# Minibinder design against the thioesterase THEM4

The target was the acyl-coenzyme A thioesterase THEM4 from a Clostridia bacterium, possibly a single domain of the protein. The site ran along one of its β-strands and took in the following loop and part of another strand. All structures and outcomes described here were computed, and none was measured in an experiment.

Target sequence: MPFDYQHQGFACGKQNPRGLGLSFSLENERVITIFIPPEIYQGYPGILHGGITSTIFDEVMSQCLFVNHKMGFTARLEVRFRAHIPILKPVRFEAWIEQEKGRLVDLKSKAILETGKLAAEAKARFMLITDKVVENETD

Starting 66-residue minibinder: MNRVEGKLERLGDWIVLNLRVDRPNGEYTVLRRHIPEHDPRRAVRRAIRDASPDMRDALRQFLRSL

Modelled complex:
Amino acid sequence: MPFDYQHQGFACGKQNPRGLGLSFSLENERVITIFIPPEIYQGYPGILHGGITSTIFDEVMSQCLFVNHKMGFTARLEVRFRAHIPILKPVRFEAWIEQEKGRLVDLKSKAILETGKLAAEAKARFMLITDKVVENETD
Amino acid sequence: MNRVEGKLERLGDWIVLNLRVDRPNGEYTVLRRHIPEHDPRRAVRRAIRDASPDMRDALRQFLRSL
């Protein structure tokens, strides 16, 4: 299932020259993105701004819905920051669906440094948009 | 001992809860939640019902500060 990048969305839209430029892959039912934070996204010197980290978590978890032909909005986002994420080094984000009940989907995600250290983790609850089923199409 | 800071904002028919919990080991947790509720105290009580065990104490501490 290909991902859709033909839009101006901040996280992964190819038509947004000021966005994060995220690209996603699917591995063992987890959505993955590798991000190399540029210096312009630092908060404290040398450290990725926590707000950007939270945005990437929200997006990679949203992509778990997309690959399952679903859309929703974030009703709850909880992020635990365990260690600093350095600028200019790759960080791996993984996200997966934990459970689904009716219109609610609970998701989890992790941010893992190149050293293997868990830098941050997230939990979210998305509320699905109803009444229109996303058609099964190749993008 | 955890340090808890929270804010409630009204956005139309929603209350937006923002909470930050700083832990003694330097880790911290940030929570943002949209709650379709008019009363601030009920909104926080609703958030407590849905929270993971480790976040419930922080939310209760925040509720007591209201």
């Amino acid at each position: 299932m290909p991902f859709d990048y033909q839009h101006q969305g901040f996280a992964c839209g190819k038509q947004n020259p000021r966005g994060l430029g995220l690209s996603f892959s699917l591995e063992n039912e987890r959505v993955i993105t590798i991000f190399i934070p540029p210096e312009i996204y630092q908060g404290y010197p040398g450290i990725l701004h926590g707000g950007i980290t939270s945005t990437i978590f929200d997006e990679v978890m949203s992509q778990c819905l997309f690959v399952n032909h679903k859309m929703g909005f974030t009703a709850r986002l909880e992020v635990r920051f365990r260690a600093h994420i350095p600028i200019l080094k790759p960080v791996r984000f993984e996200a997966w669906i934990e459970q689904e009940k009716g219109r609610l989907v609970d998701l989890k995600s992790k941010a893992i440094l190149e050293t293997g250290k868990l830098a941050a983790e997230a939990k979210a609850r998305f509320m699905l948009i109803t009444d229109k089923v996303v058609e099964n199409e190749t993008d | 001992m955890n340090r808890v800071e929270g804010k409630l904002e009204r956005l139309g028919d929603w209350i937006v809860l923002n909470l930050r919990v700083d832990r003694p080991n330097g880790e911290y947790t940030v929570l943002r939640r949209h709650i379709p509720e008019h009363d601030p105290r009920r909104a926080v009580r609703r958030a407590i019902r849905d929270a993971s065990p480790d976040m419930r104490d922080a939310l209760r501490q925040f509720l007591r500060s209201l």

The main target strand comprised F73 through F81 and led into R82, while the other strand contributed K123 and R125. In the starting model, the binder's third strand paired with the main strand: binder Y28, V30, R32 and H34 made backbone hydrogen bonds with target F81, V79, L77 and A75, respectively. Between these pairs, binder side chains met the charged row of target R76, E78, R80 and R82.

All mutations were in the binder. Each variant was built on and compared with the current lead, the best design up to that point.

## 1. R23K/T29Y

R23K/T29Y gave a large predicted loss. Binder R23, on the second strand, had rested against target R80 despite their like charges, and T29, on the third, had packed against target E78. The variant could not be placed on the target with confidence, so its contacts were unknown. Lysine kept the positive charge and tyrosine added considerable bulk, but neither could be singled out. The starting design remained the lead.

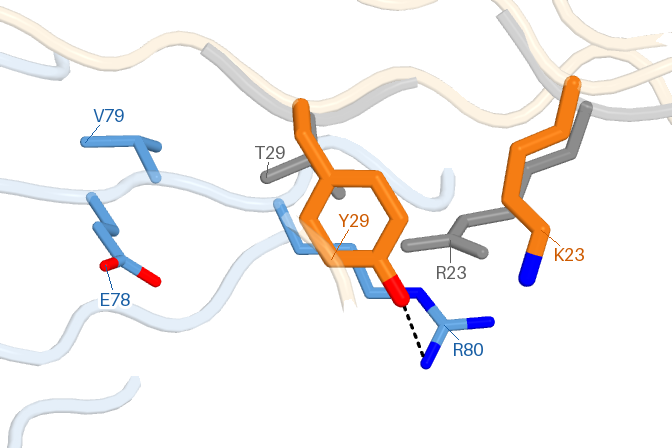
R23K/T29Y near target E78, V79 and R80, with old side chains in gray, new ones in orange and target residues in blue. Dashes in these pictures mark polar contacts in a single prediction; the text counts only contacts that most of the models share.

## 2. E27V/D50E

The predicted effect of E27V/D50E was strongly negative. Binder E27, on the third strand, had formed salt bridges with target R80 and R82, whereas D50, on the first helix, had only grazed target R76. Valine cannot pair with arginine's charge, making E27V the likelier cause. However, the variant had no reliable modelled position and D50E was not separated out. Both were dropped.

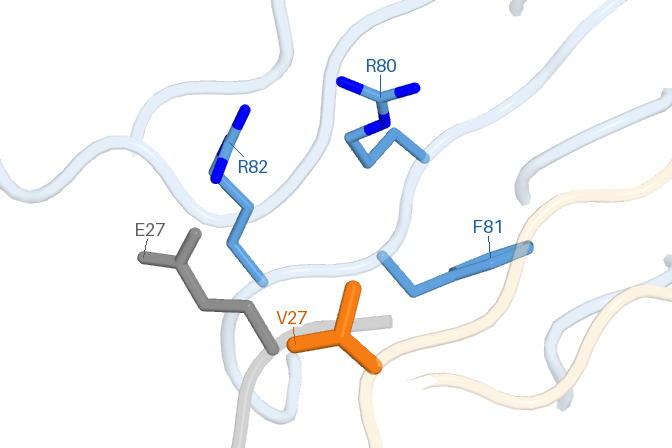
E27V beside target R80, F81 and R82.

## 3. L31N/R32Y

Predicted affinity fell sharply with L31N/R32Y, both on the pairing strand. Binder L31 had packed against target R76 and E78; asparagine replaced this with a hydrogen bond to E78. Y32 kept the backbone bond to target L77 and added packing against it. The new contacts may not have made up for leucine's nonpolar cover of two long side chains. The pair was discarded.

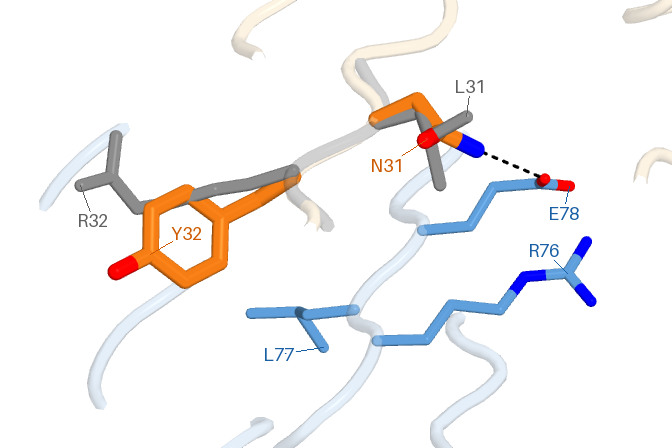
L31N/R32Y opposite target R76, L77 and E78.

## 4. R23Y

R23Y was predicted to be advantageous. Tyrosine still lay against target R80, but without placing a positive charge beside it, and binder E27 now also packed on R80. Relief of repulsion probably helped, and an aromatic ring is a good partner for arginine's flat guanidinium group. This variant became the current lead.

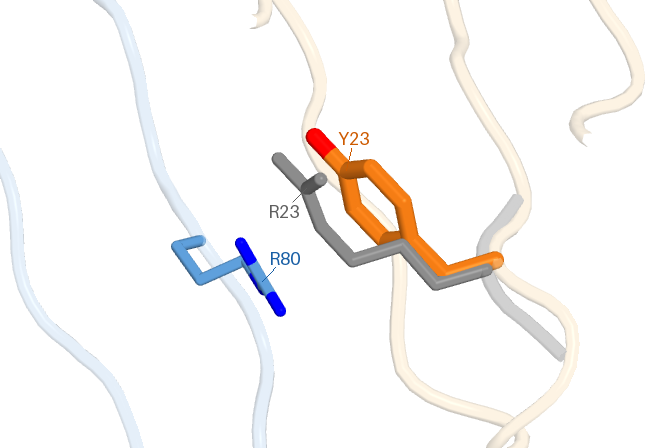
R23Y next to target R80.

## 5. D13G/R33Q

D13G/R33Q brought a predicted gain. Binder R33, on the pairing strand, had pressed against the equally positive target R76, and neutral glutamine kept the packing without the repulsion. Loop position 13 had no consistent target contact as either aspartate or glycine. R33Q thus offered the more direct explanation, though an effect of glycine on the loop could not be excluded. Both mutations joined R23Y in the current lead.

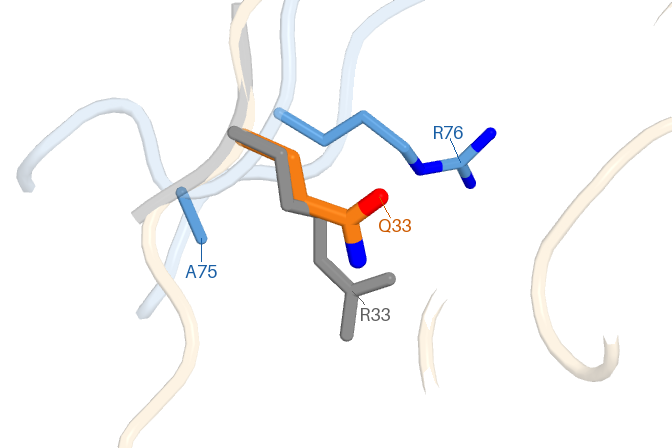
R33Q alongside target A75 and R76.

## 6. E27A/L31Q

E27A/L31Q was predicted to be highly damaging. Alanine gave up the salt bridges and packing that binder E27 had made with target R80 and R82, and only brushed target F81 and R82. Q31 preserved leucine's packing on target R76 and E78 and added a hydrogen bond to E78. This pointed toward the missing acid, although a more polar residue at 31 might also have carried a cost. Neither mutation was kept.

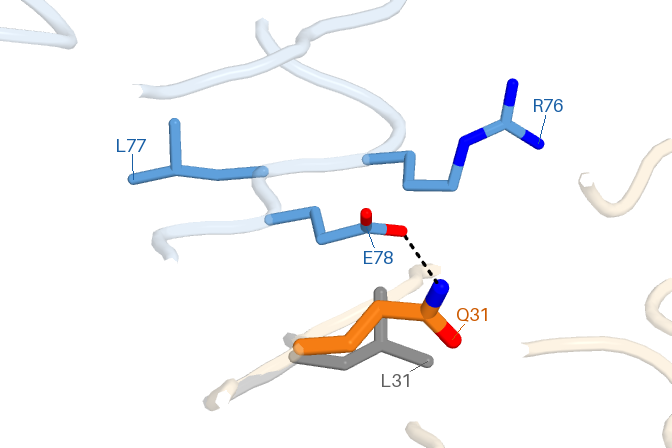
L31Q facing target R76, L77 and E78.

## 7. Y28F/Q33K

With Y28F/Q33K, predicted affinity dropped steeply. Binder F28 lacked tyrosine's hydroxyl but retained both the backbone bond and the packing with target F81. K33 lost glutamine's packing against target R76 and put a positive charge near it again. The contacts made lysine the stronger suspect, and the lead stayed as it was.

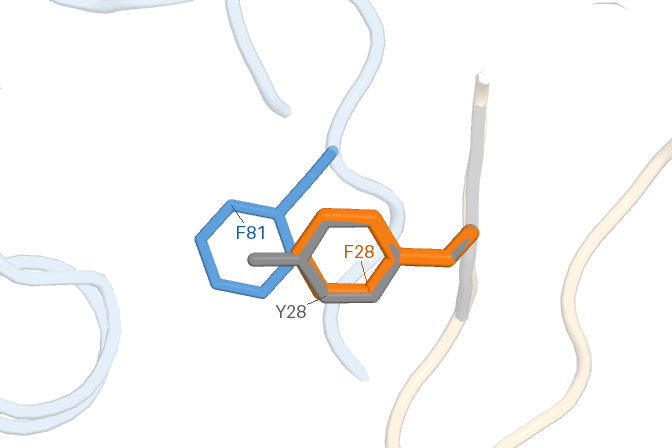
Y28F against target F81.

## 8. V30N/L31G

V30N/L31G produced a large predicted loss and was set aside. Like the valine it replaced, binder N30 bonded to the backbone of target V79 and packed on target F81. G31 lost leucine's packing on target R76 and E78, leaving only marginal contact with L77 and E78, while binder T29 shifted from E78 to target R80. Lost packing was a plausible cause, as was the poorer fit of both asparagine and glycine to a β-strand.

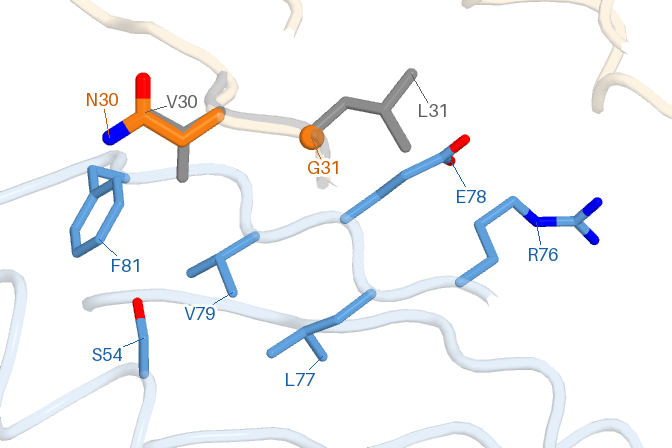
V30N/L31G with target S54, R76, L77, E78, V79 and F81.

## 9. E27A/Y28R

The predicted effect of E27A/Y28R was strongly negative. Binder A27 could not hold target R80 and R82 and scarcely reached target F81. R28 maintained tyrosine's backbone bond and packing with F81, and binder D54 picked up a salt bridge with R80, without rescuing the variant. As in variants 2 and 6, removal of E27 accompanied a steep decline, though again alongside another mutation. The lead was unchanged.

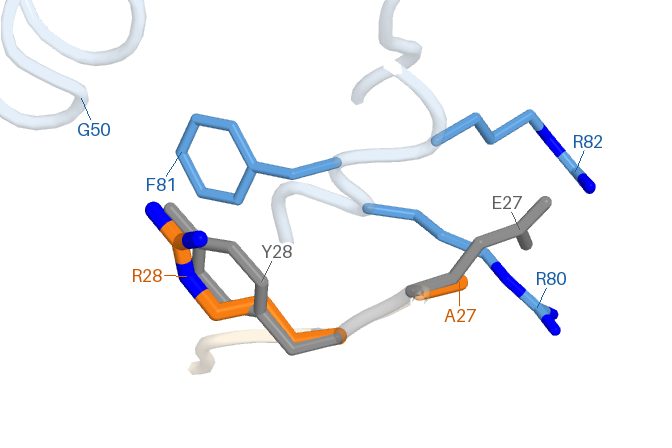
E27A/Y28R near target G50, R80, F81 and R82.

## 10. S52N

S52N was predicted to be tolerated. In the loop between the binder's helices, serine and asparagine alike made only glancing contact with target E78 and K123. Exchanging small polar residues at this margin apparently mattered little, and S52 was retained.

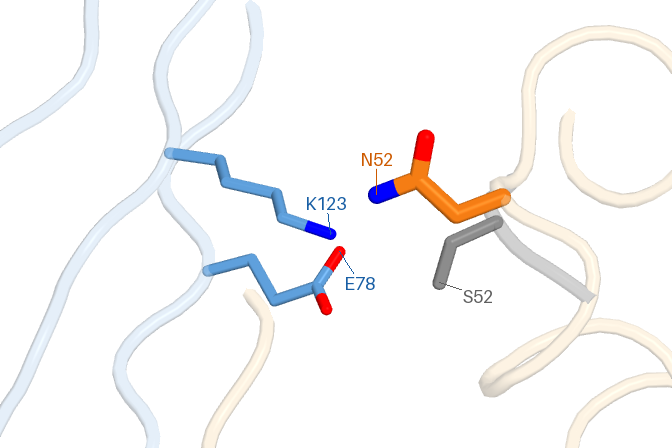
S52N near target E78 and K123.

## 11. Q33K

Q33K alone caused a large predicted loss. This time lysine packed against target R76, as glutamine had, so the main difference was its positive charge. That supported repulsion as the explanation and showed that Q33K could have accounted for the loss in variant 7, leaving the effect of Y28F unresolved. The lead kept Q33.

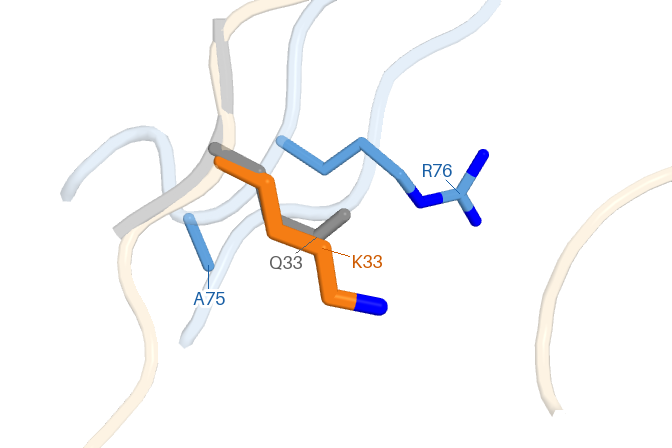
Q33K beside target A75 and R76.

## 12. D54E

Predicted affinity held about level with D54E. In the current lead, binder D54 on the second helix had no lasting target contact. The longer glutamate reached a salt bridge with target K123 but also came close to the negative target E78. Attraction and repulsion may have cancelled, and the mutation was not adopted.

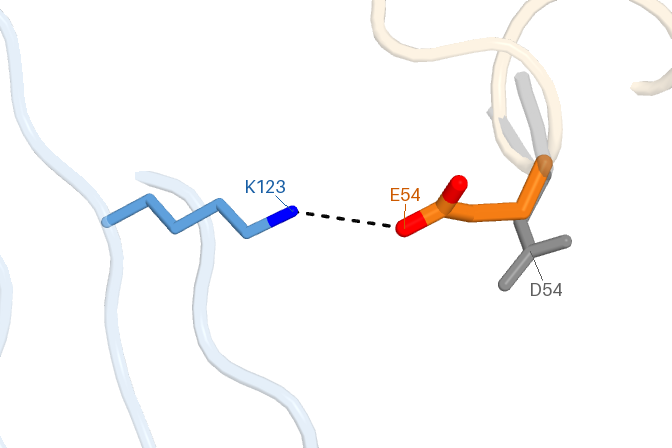
D54E with target K123.

## 13. M55F

M55F was predicted to be severely damaging. Binder M55, on the second helix, had packed against target E78, whereas phenylalanine made only faint contact with it. The rigid ring probably could not fit where the flexible methionine had lain. M55 stayed in the lead.

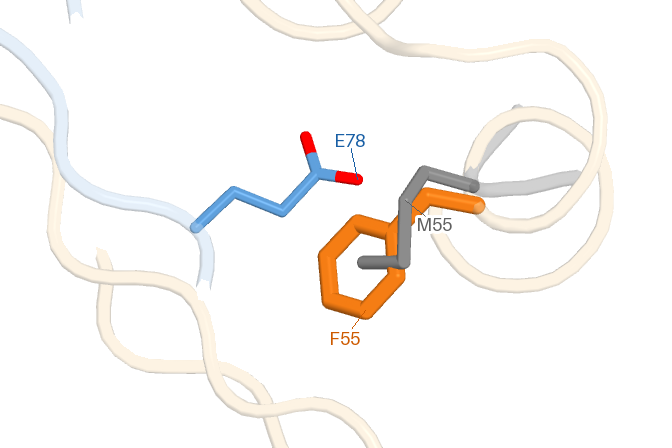
M55F near target E78.

## 14. Q61R

The predicted effect of Q61R was neutral. Neither glutamine nor arginine at this position on the binder's second helix had sustained contact with the target. The added positive charge was presumably too remote to matter, and it was not carried forward.

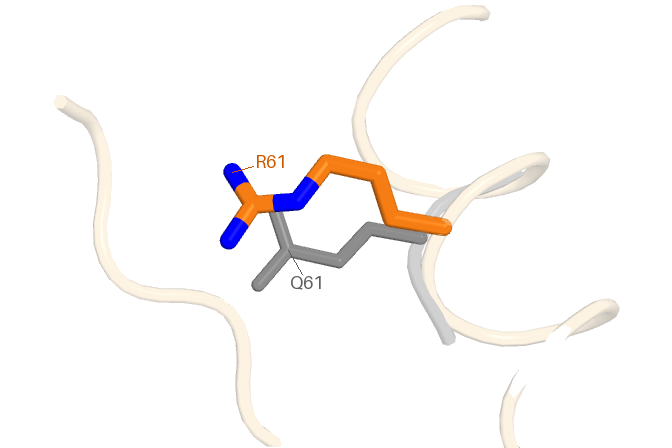
Q61R, with no target residue close enough to be drawn.

## 15. R32I/Q33E

R32I/Q33E was predicted to be tolerated. Binder I32 preserved the bond to target L77, which depended on the backbone rather than the side chain. E33 kept glutamine's packing on target R76 and added a salt bridge. The contacts did not explain why this brought no net gain; an exposed salt bridge may have been worth little, or R32I may have offset it. The lead was retained.

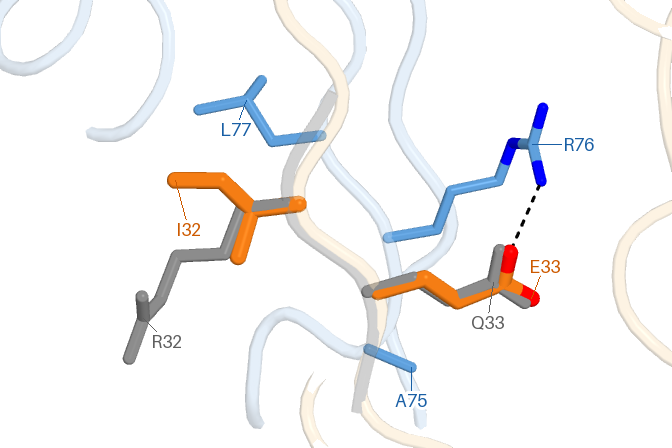
R32I/Q33E opposite target A75, R76 and L77.

## 16. M55Q

Predicted affinity fell with M55Q, though less than with M55F. Glutamine still packed on target E78, so the contacts alone did not account for the decline. It resembles methionine in length and flexibility but is polar, suggesting that nonpolar character mattered as well as shape. The mutation was not kept.

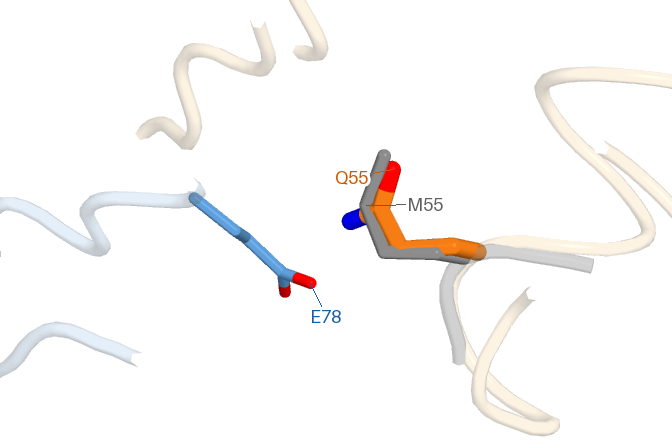
M55Q against target E78.

## The final design

The best design was variant 5, carrying D13G/R23Y/R33Q. Its predicted gain over the start was large, and its interface was modelled with confidence. It preserved the strand pairing and also showed a salt bridge between binder D50 and target R125.

Final sequence: MNRVEGKLERLGGWIVLNLRVDYPNGEYTVLRQHIPEHDPRRAVRRAIRDASPDMRDALRQFLRSL

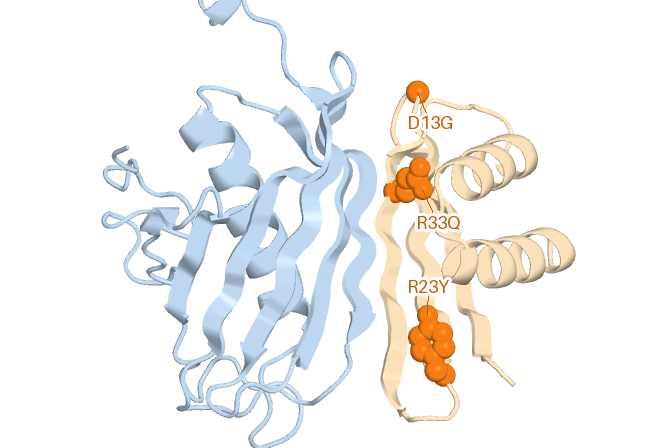
The final complex, with the target in pale blue, the binder in pale orange and side chains that differ from the start as orange spheres.

## What the predictions favor

The predictions favored a binder strand paired through positions 28, 30, 32 and 34 with target F81, V79, L77 and A75, with Y28 and V30 also packing on F81. Backbone pairing was not enough, since several variants with large predicted losses preserved it at the mutated positions.

The side chains facing the target's arginines were best left without positive charge. Tyrosine suited binder position 23 beside target R80, and glutamine suited position 33 beside target R76, where glutamate was also tolerated together with R32I. An acid appeared important at binder position 27, bridging target R80 and R82, though it was never replaced on its own.

Around target E78, the predictions favored nonpolar packing from binder L31 and the flexible M55, alongside the small T29. The evidence was direct for M55 but came from paired mutations for the other two. Binder positions 52, 54 and 61 accepted the substitutions tried without predicted benefit.

The changes to avoid were a positive charge beside target R76 or R80, removal of the acid at binder position 27, a polar residue or glycine at 31, and a rigid aromatic or polar replacement at 55.